# Editing a minibinder against the CHD1 helicase ATP-binding domain

The target is the helicase ATP-binding domain of human chromodomain-helicase-DNA-binding protein 1 (CHD1).

Target sequence: AHSWCKGNSCILADEMGLGKTIQTISFLNYLFHEHQLYGPFLLVVPLSTLTSWQREIQTWASQMNAVVYLGDINSRNMIRTHEWTHHQTKRLKFNILLTTYEILLKDKAFLGGLNWAFIGVDEAHRLKNDDSLLYKTLIDFKSNHRLLITGTPLQNSLKELWSLLHFIMPE

Starting binder sequence: SEIERQIKGLEGYIMIVDIQIELLKKNRKRIPKKDFKRRLKRYRRLRREAKRFKRELEKELAAVRAAQ

Structure prediction before any mutation:
Amino acid sequence: AHSWCKGNSCILADEMGLGKTIQTISFLNYLFHEHQLYGPFLLVVPLSTLTSWQREIQTWASQMNAVVYLGDINSRNMIRTHEWTHHQTKRLKFNILLTTYEILLKDKAFLGGLNWAFIGVDEAHRLKNDDSLLYKTLIDFKSNHRLLITGTPLQNSLKELWSLLHFIMPE
Amino acid sequence: SEIERQIKGLEGYIMIVDIQIELLKKNRKRIPKKDFKRRLKRYRRLRREAKRFKRELEKELAAVRAAQ
């Protein structure tokens, strides 16, 4: 696996496909146990890979609570009611929120209201164009750490590199 | 109606929770026993609460329809 880091942000490229999910979850587990950083951690993944992410979270981050944020607006309202915050303390009930690109775009105002300790984006090549709606949405979210996860080698184009660097360091 | 939309949303939520339970059971051997039991207990509680809300709404819907 290959990584590039600047400050608190990294790009993770696993050209051999040998463990991006496990590496990401291991990093979150490290933050959780070694730095007492309990989240919230946002993971934005394709629907097709969501089950794999859930399985590996269960395996490698067994002490963390993960909420799957999916469904129509009524289902999402039930998640917000029952899985979001403790009523007395207003503290979040979860460490990891796992959702898809489509759901993120639908609920960007709500999800953007949190201060994320970490934002991870699977298949990060979808962020290579700074005109994309997903890119524009996620750049506005507050986060301490950002991780871009890609299953393909990063292309050596000036625009692609600039978009990824800007996402990591949105100054 | 609003009641009908809420019932549909609860049905969708229950389906999501049932999928979580199924995935958890399939992954049982890879999860420490204590953590498996904790996650299963949580999902079962969420499912039970959602089913209770659905039953309450179904009673309300029946009452509204009977009054029409």

All structures and effects on binding are computed estimates, and none has been tested experimentally.

Problem 1. The starting design, our first incumbent, has no reliably modeled placement, so its contacts are unknown. What is the expected binding outcome of G9N with G12Q, both in its first helix? Solution. Probably unchanged binding. With two polar side chains added, the mutant still lacks a dependable pose, and neither edit is kept.

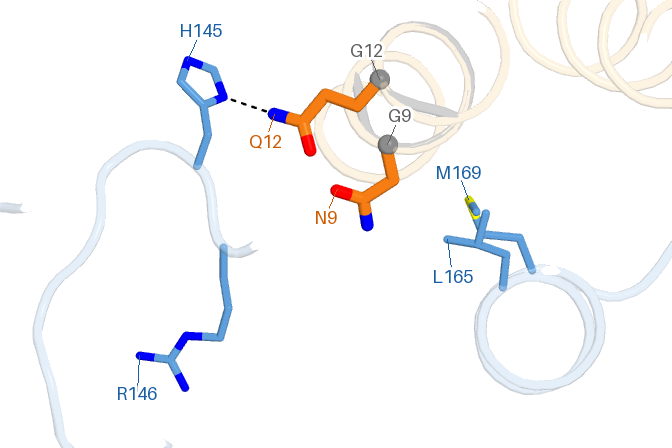
G9N and G12Q with the old binder laid onto the new pose, showing old residues in gray, new side chains in orange and target H145, R146, L165 and M169 in blue. These views use one predicted model apiece and draw its polar contacts as dashes; some don't hold up in repeat predictions, and the text doesn't count them.

Problem 2. Consider Q20I, also in the first helix. Does it raise, lower, or preserve predicted binding? Solution. Preserves it, at the same poor level. The hydrophobic side chain leaves the placement uncertain, and the incumbent stays.

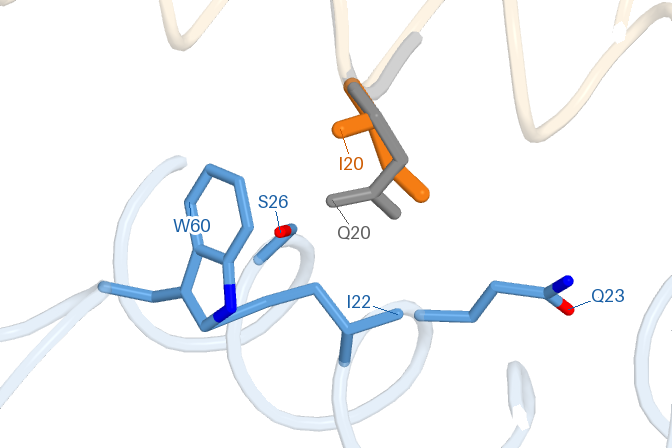
Q20I with target I22, Q23, S26 and W60, the old binder laid onto the new pose.

Problem 3. Evaluate the effect on affinity of E49Y, which trades an acid for an aromatic ring in the second helix. Solution. No discernible effect is predicted. There are still no trustworthy contacts to interpret, and the edit is dropped.

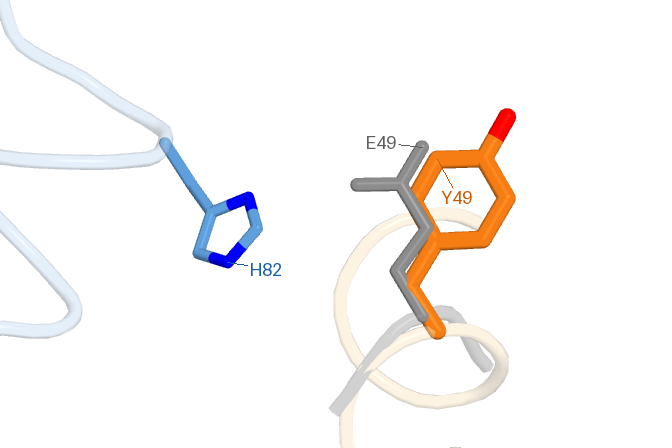
E49Y with target H82.

Problem 4. What is the expected binding outcome of N27Q, which lengthens an amide side chain in the first helix? Solution. Probably unchanged binding. The extra reach does not settle the binder on a site, so the starting design remains.

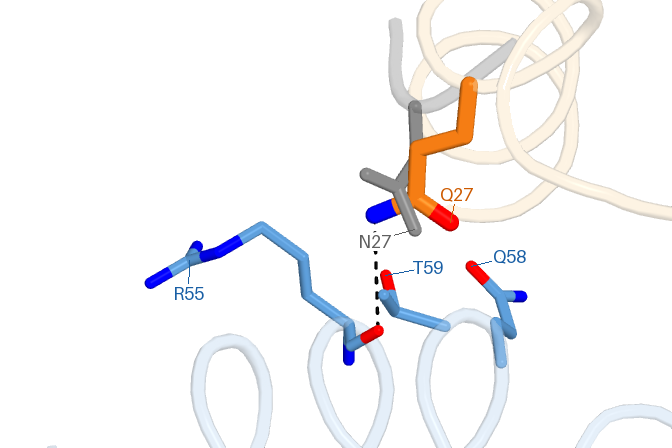
N27Q with target R55, Q58 and T59.

Problem 5. Consider F53E, which replaces a hydrophobic ring with an acid in the second helix. Does it raise, lower, or preserve predicted binding? Solution. Raises it greatly, and this mutant becomes the incumbent. The binder now adopts a credible pose, with E53 hydrogen bonding to target H82. Phenylalanine cannot make that bond, which suggests that this histidine favors a polar partner.

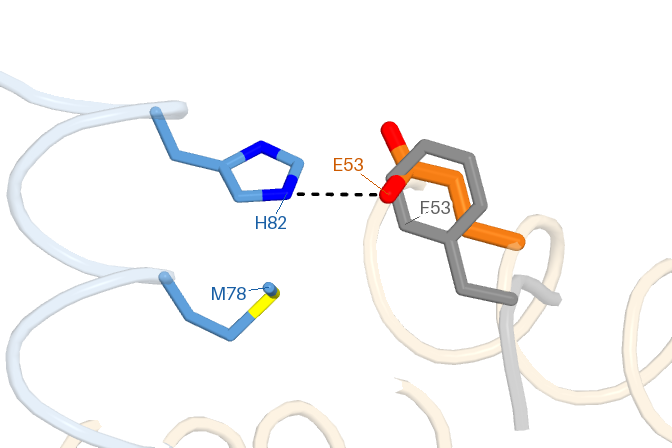
F53E with target M78 and H82.

Problem 6. Binder Q20 hydrogen bonds to target Q54 and rests against target V68. Evaluate the effect of Q20A on affinity. Solution. Predicted affinity is about the same, and the incumbent stays. Alanine only grazes target Q54 and Q58, while binder I16 takes up the contact with V68. Glutamine's contribution seems small or replaceable.

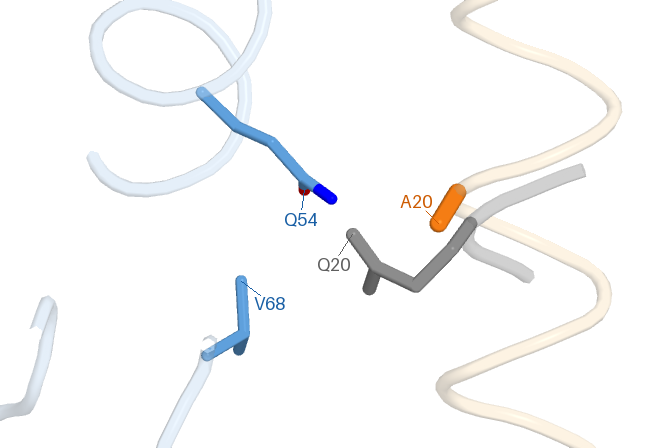
Q20A with target Q54 and V68.

Problem 7. Binder G12 lies just within reach of target S75. What is the expected binding outcome of G12Q alone? Solution. Probably diminished binding, so glycine stays. The glutamine meets target G71 and hydrogen bonds to the backbone of D72. However, binder Y13 loses its packing against target H82 and E83, as does binder N27 against target R55. Accommodating the long side chain may shift the helix away from more useful contacts.

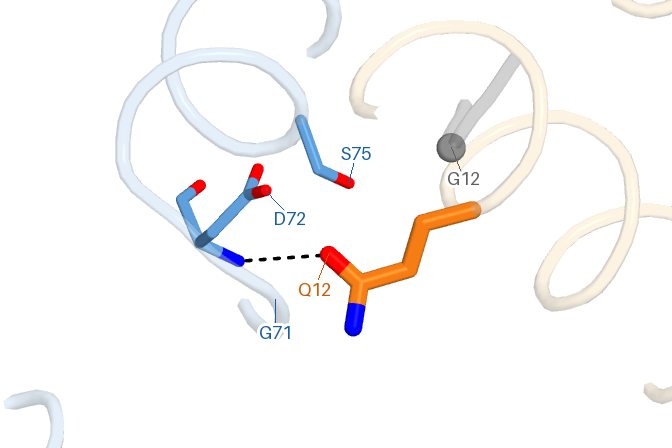
G12Q with target G71, D72 and S75.

Problem 8. Binder G9 lightly brushes target N74, S75 and M78. Consider G9V. Does it raise, lower, or preserve predicted binding? Solution. Lowers it sharply, and the edit is discarded. The mutant has no reliable pose. A plausible explanation is that glycine lets the first helix approach the target helix closely, leaving no room for branched valine.

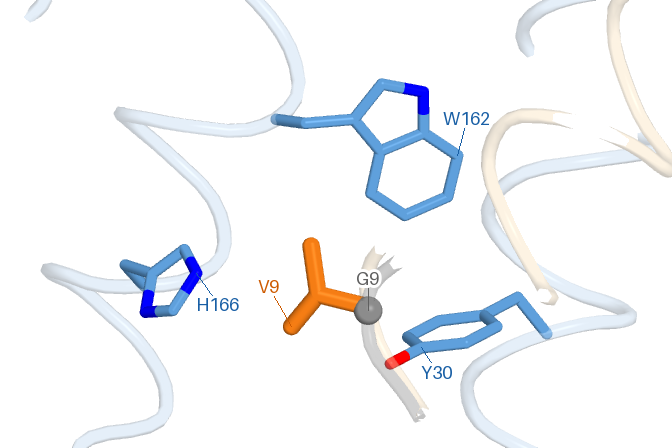
G9V with target Y30, W162 and H166, the old binder laid onto the new pose.

Problem 9. In the first helix, R5 scarcely reaches target N74, whereas Y13 nestles against target M78, I79, H82 and E83 and hydrogen bonds to E83. Evaluate the effect of R5Y with Y13N on affinity. Solution. Predicted affinity decreases greatly, and the incumbent stands. The binder's placement becomes uncertain. Losing the well-packed ring at position 13 is the likelier cause, although neither edit is tested alone.

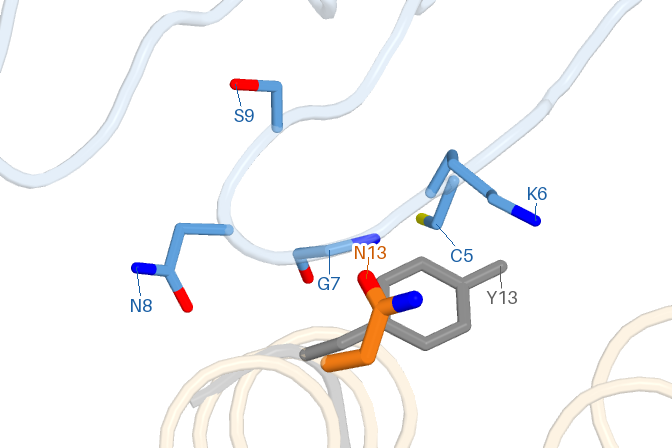
Y13N with target C5, K6, G7, N8 and S9, the old binder laid onto the new pose.

Problem 10. Binder Q20 contacts target Q54 and V68. In the second helix, R39 leans on target S62 and hydrogen bonds to the backbone of A61, S62 and M64. What is the expected binding outcome of Q20R with R39Q? Solution. Probably improved binding, and both edits carry forward. R20 forms a salt bridge with target E83 and hydrogen bonds to the backbone of V68. Q39 keeps a bond to the backbone of target S62, while binder R38 and R42 gain packing against target Q63 and N65, respectively. The new charge pair may explain the gain, but the two edits' contributions cannot be separated.

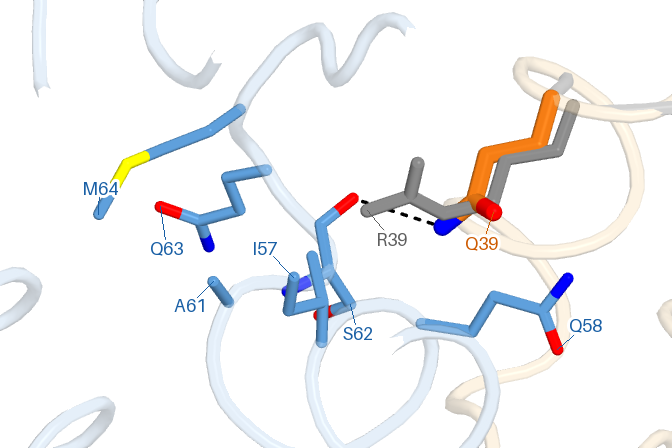
R39Q with target I57, Q58, A61, S62, Q63 and M64.

Problem 11. Binder R5 and G12 make only glancing contact with target N74 and S75, respectively. Consider R5H with G12N. Does the pair raise, lower, or preserve predicted binding? Solution. Roughly preserves it, and neither edit is adopted. N12 hydrogen bonds to target D72, but binder Y13 and I16 lose their respective packing against target H82 and L70. Gains and losses may cancel.

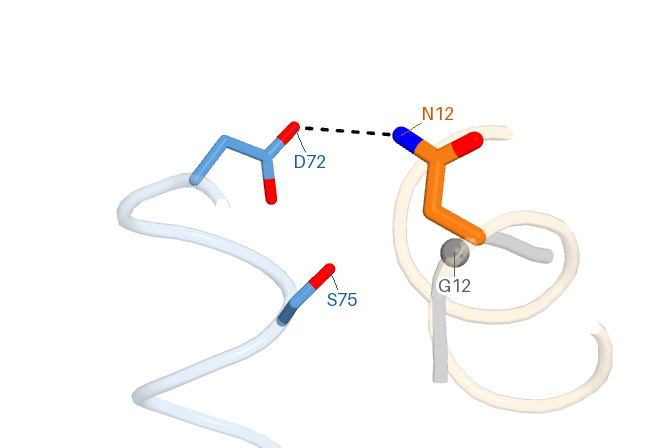
G12N with target D72 and S75.

Problem 12. In the second helix, R42 lies against target N65 and forms a salt bridge with target E83, while E49 skims target H82. Evaluate the effect of R42H with E49L on affinity. Solution. Predicted affinity decreases, so the incumbent remains. L49 packs against H82, but H42 loses the salt bridge and hardly reaches N65. Binder R20 also loses its bond to target V68. Removing the long, positive arginine is a plausible cause, though E49L may share responsibility.

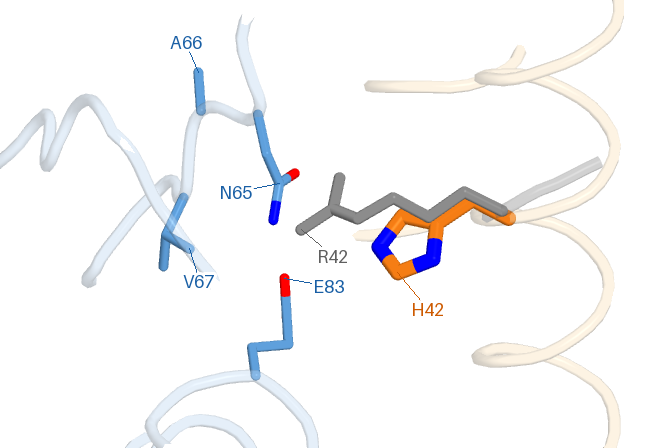
R42H with target N65, A66, V67 and E83.

Problem 13. Binder E53 hydrogen bonds to target H82. What is the expected binding outcome of E53H? Solution. Probably improved binding, making this mutant the incumbent. H53 both hydrogen bonds to H82 and packs against it. Elsewhere, binder Q6 gains contact with target M78, and the backbone of binder R30 bonds to target T59. Histidine may suit this site because it combines a ring, as in phenylalanine, with the ability to hydrogen bond, as in glutamate.

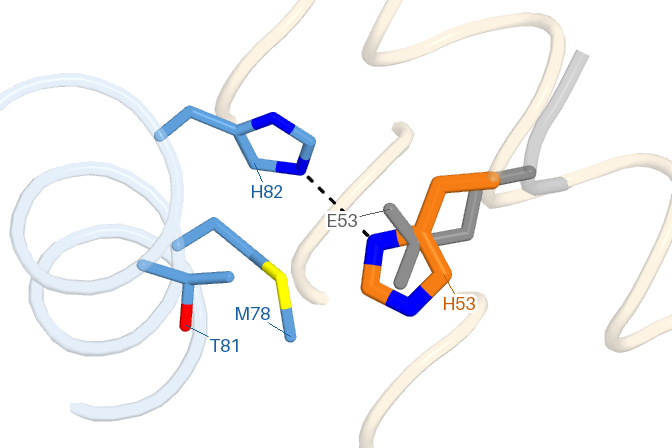
E53H with target M78, T81 and H82.

Problem 14. In the second helix, R38 hydrogen bonds to target N65 and the backbone of S62, Q63 and M64, and it lies along Q63. Consider R38Y. Does it raise, lower, or preserve predicted binding? Solution. Approximately preserves it, and arginine stays. Tyrosine keeps only the bond to N65, and binder R30 loses its salt bridge with target E56. New hydrogen bonds from binder Q39 to the target M64 backbone and from binder R42 to N65 may compensate.

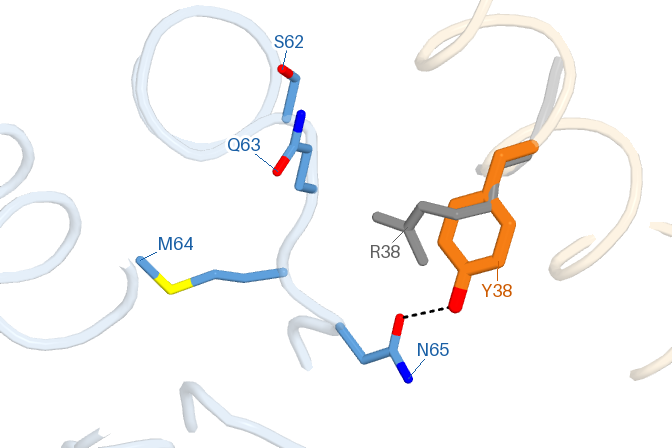
R38Y with target S62, Q63, M64 and N65.

The best design overall is mutant 13, which carries Q20R, R39Q and F53H relative to the start. Its interface is confidently modeled, and its predicted binding is far better.

Final sequence: SEIERQIKGLEGYIMIVDIRIELLKKNRKRIPKKDFKRQLKRYRRLRREAKRHKRELEKELAAVRAAQ

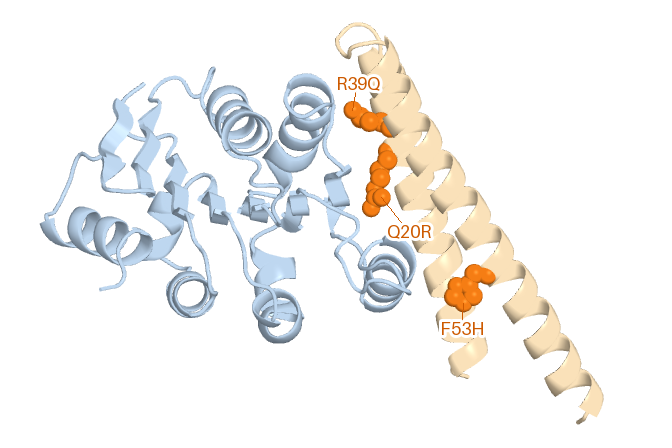
The whole final complex, with the target in pale blue, the binder in pale orange and the side chains from Q20R, R39Q and F53H as orange spheres.

The predictions favor a binder that grips the target helix bearing M78, I79, H82 and E83. The clearest preference is for a hydrogen-bonding side chain at binder position 53, with histidine the best of those tried. Evidence from paired edits also supports tyrosine at 13 to pack against that helix, and arginines at 20 and 42 to pair with target E83. Glutamine at 39, adopted alongside R20, bonds to the target backbone around S62, while position 38 accepts arginine or tyrosine.

The predictions disfavor valine in place of glycine at 9, a long glutamine at 12 and phenylalanine at 53. They also caution against adding a hydrogen bond at the expense of the packing around binder Y13.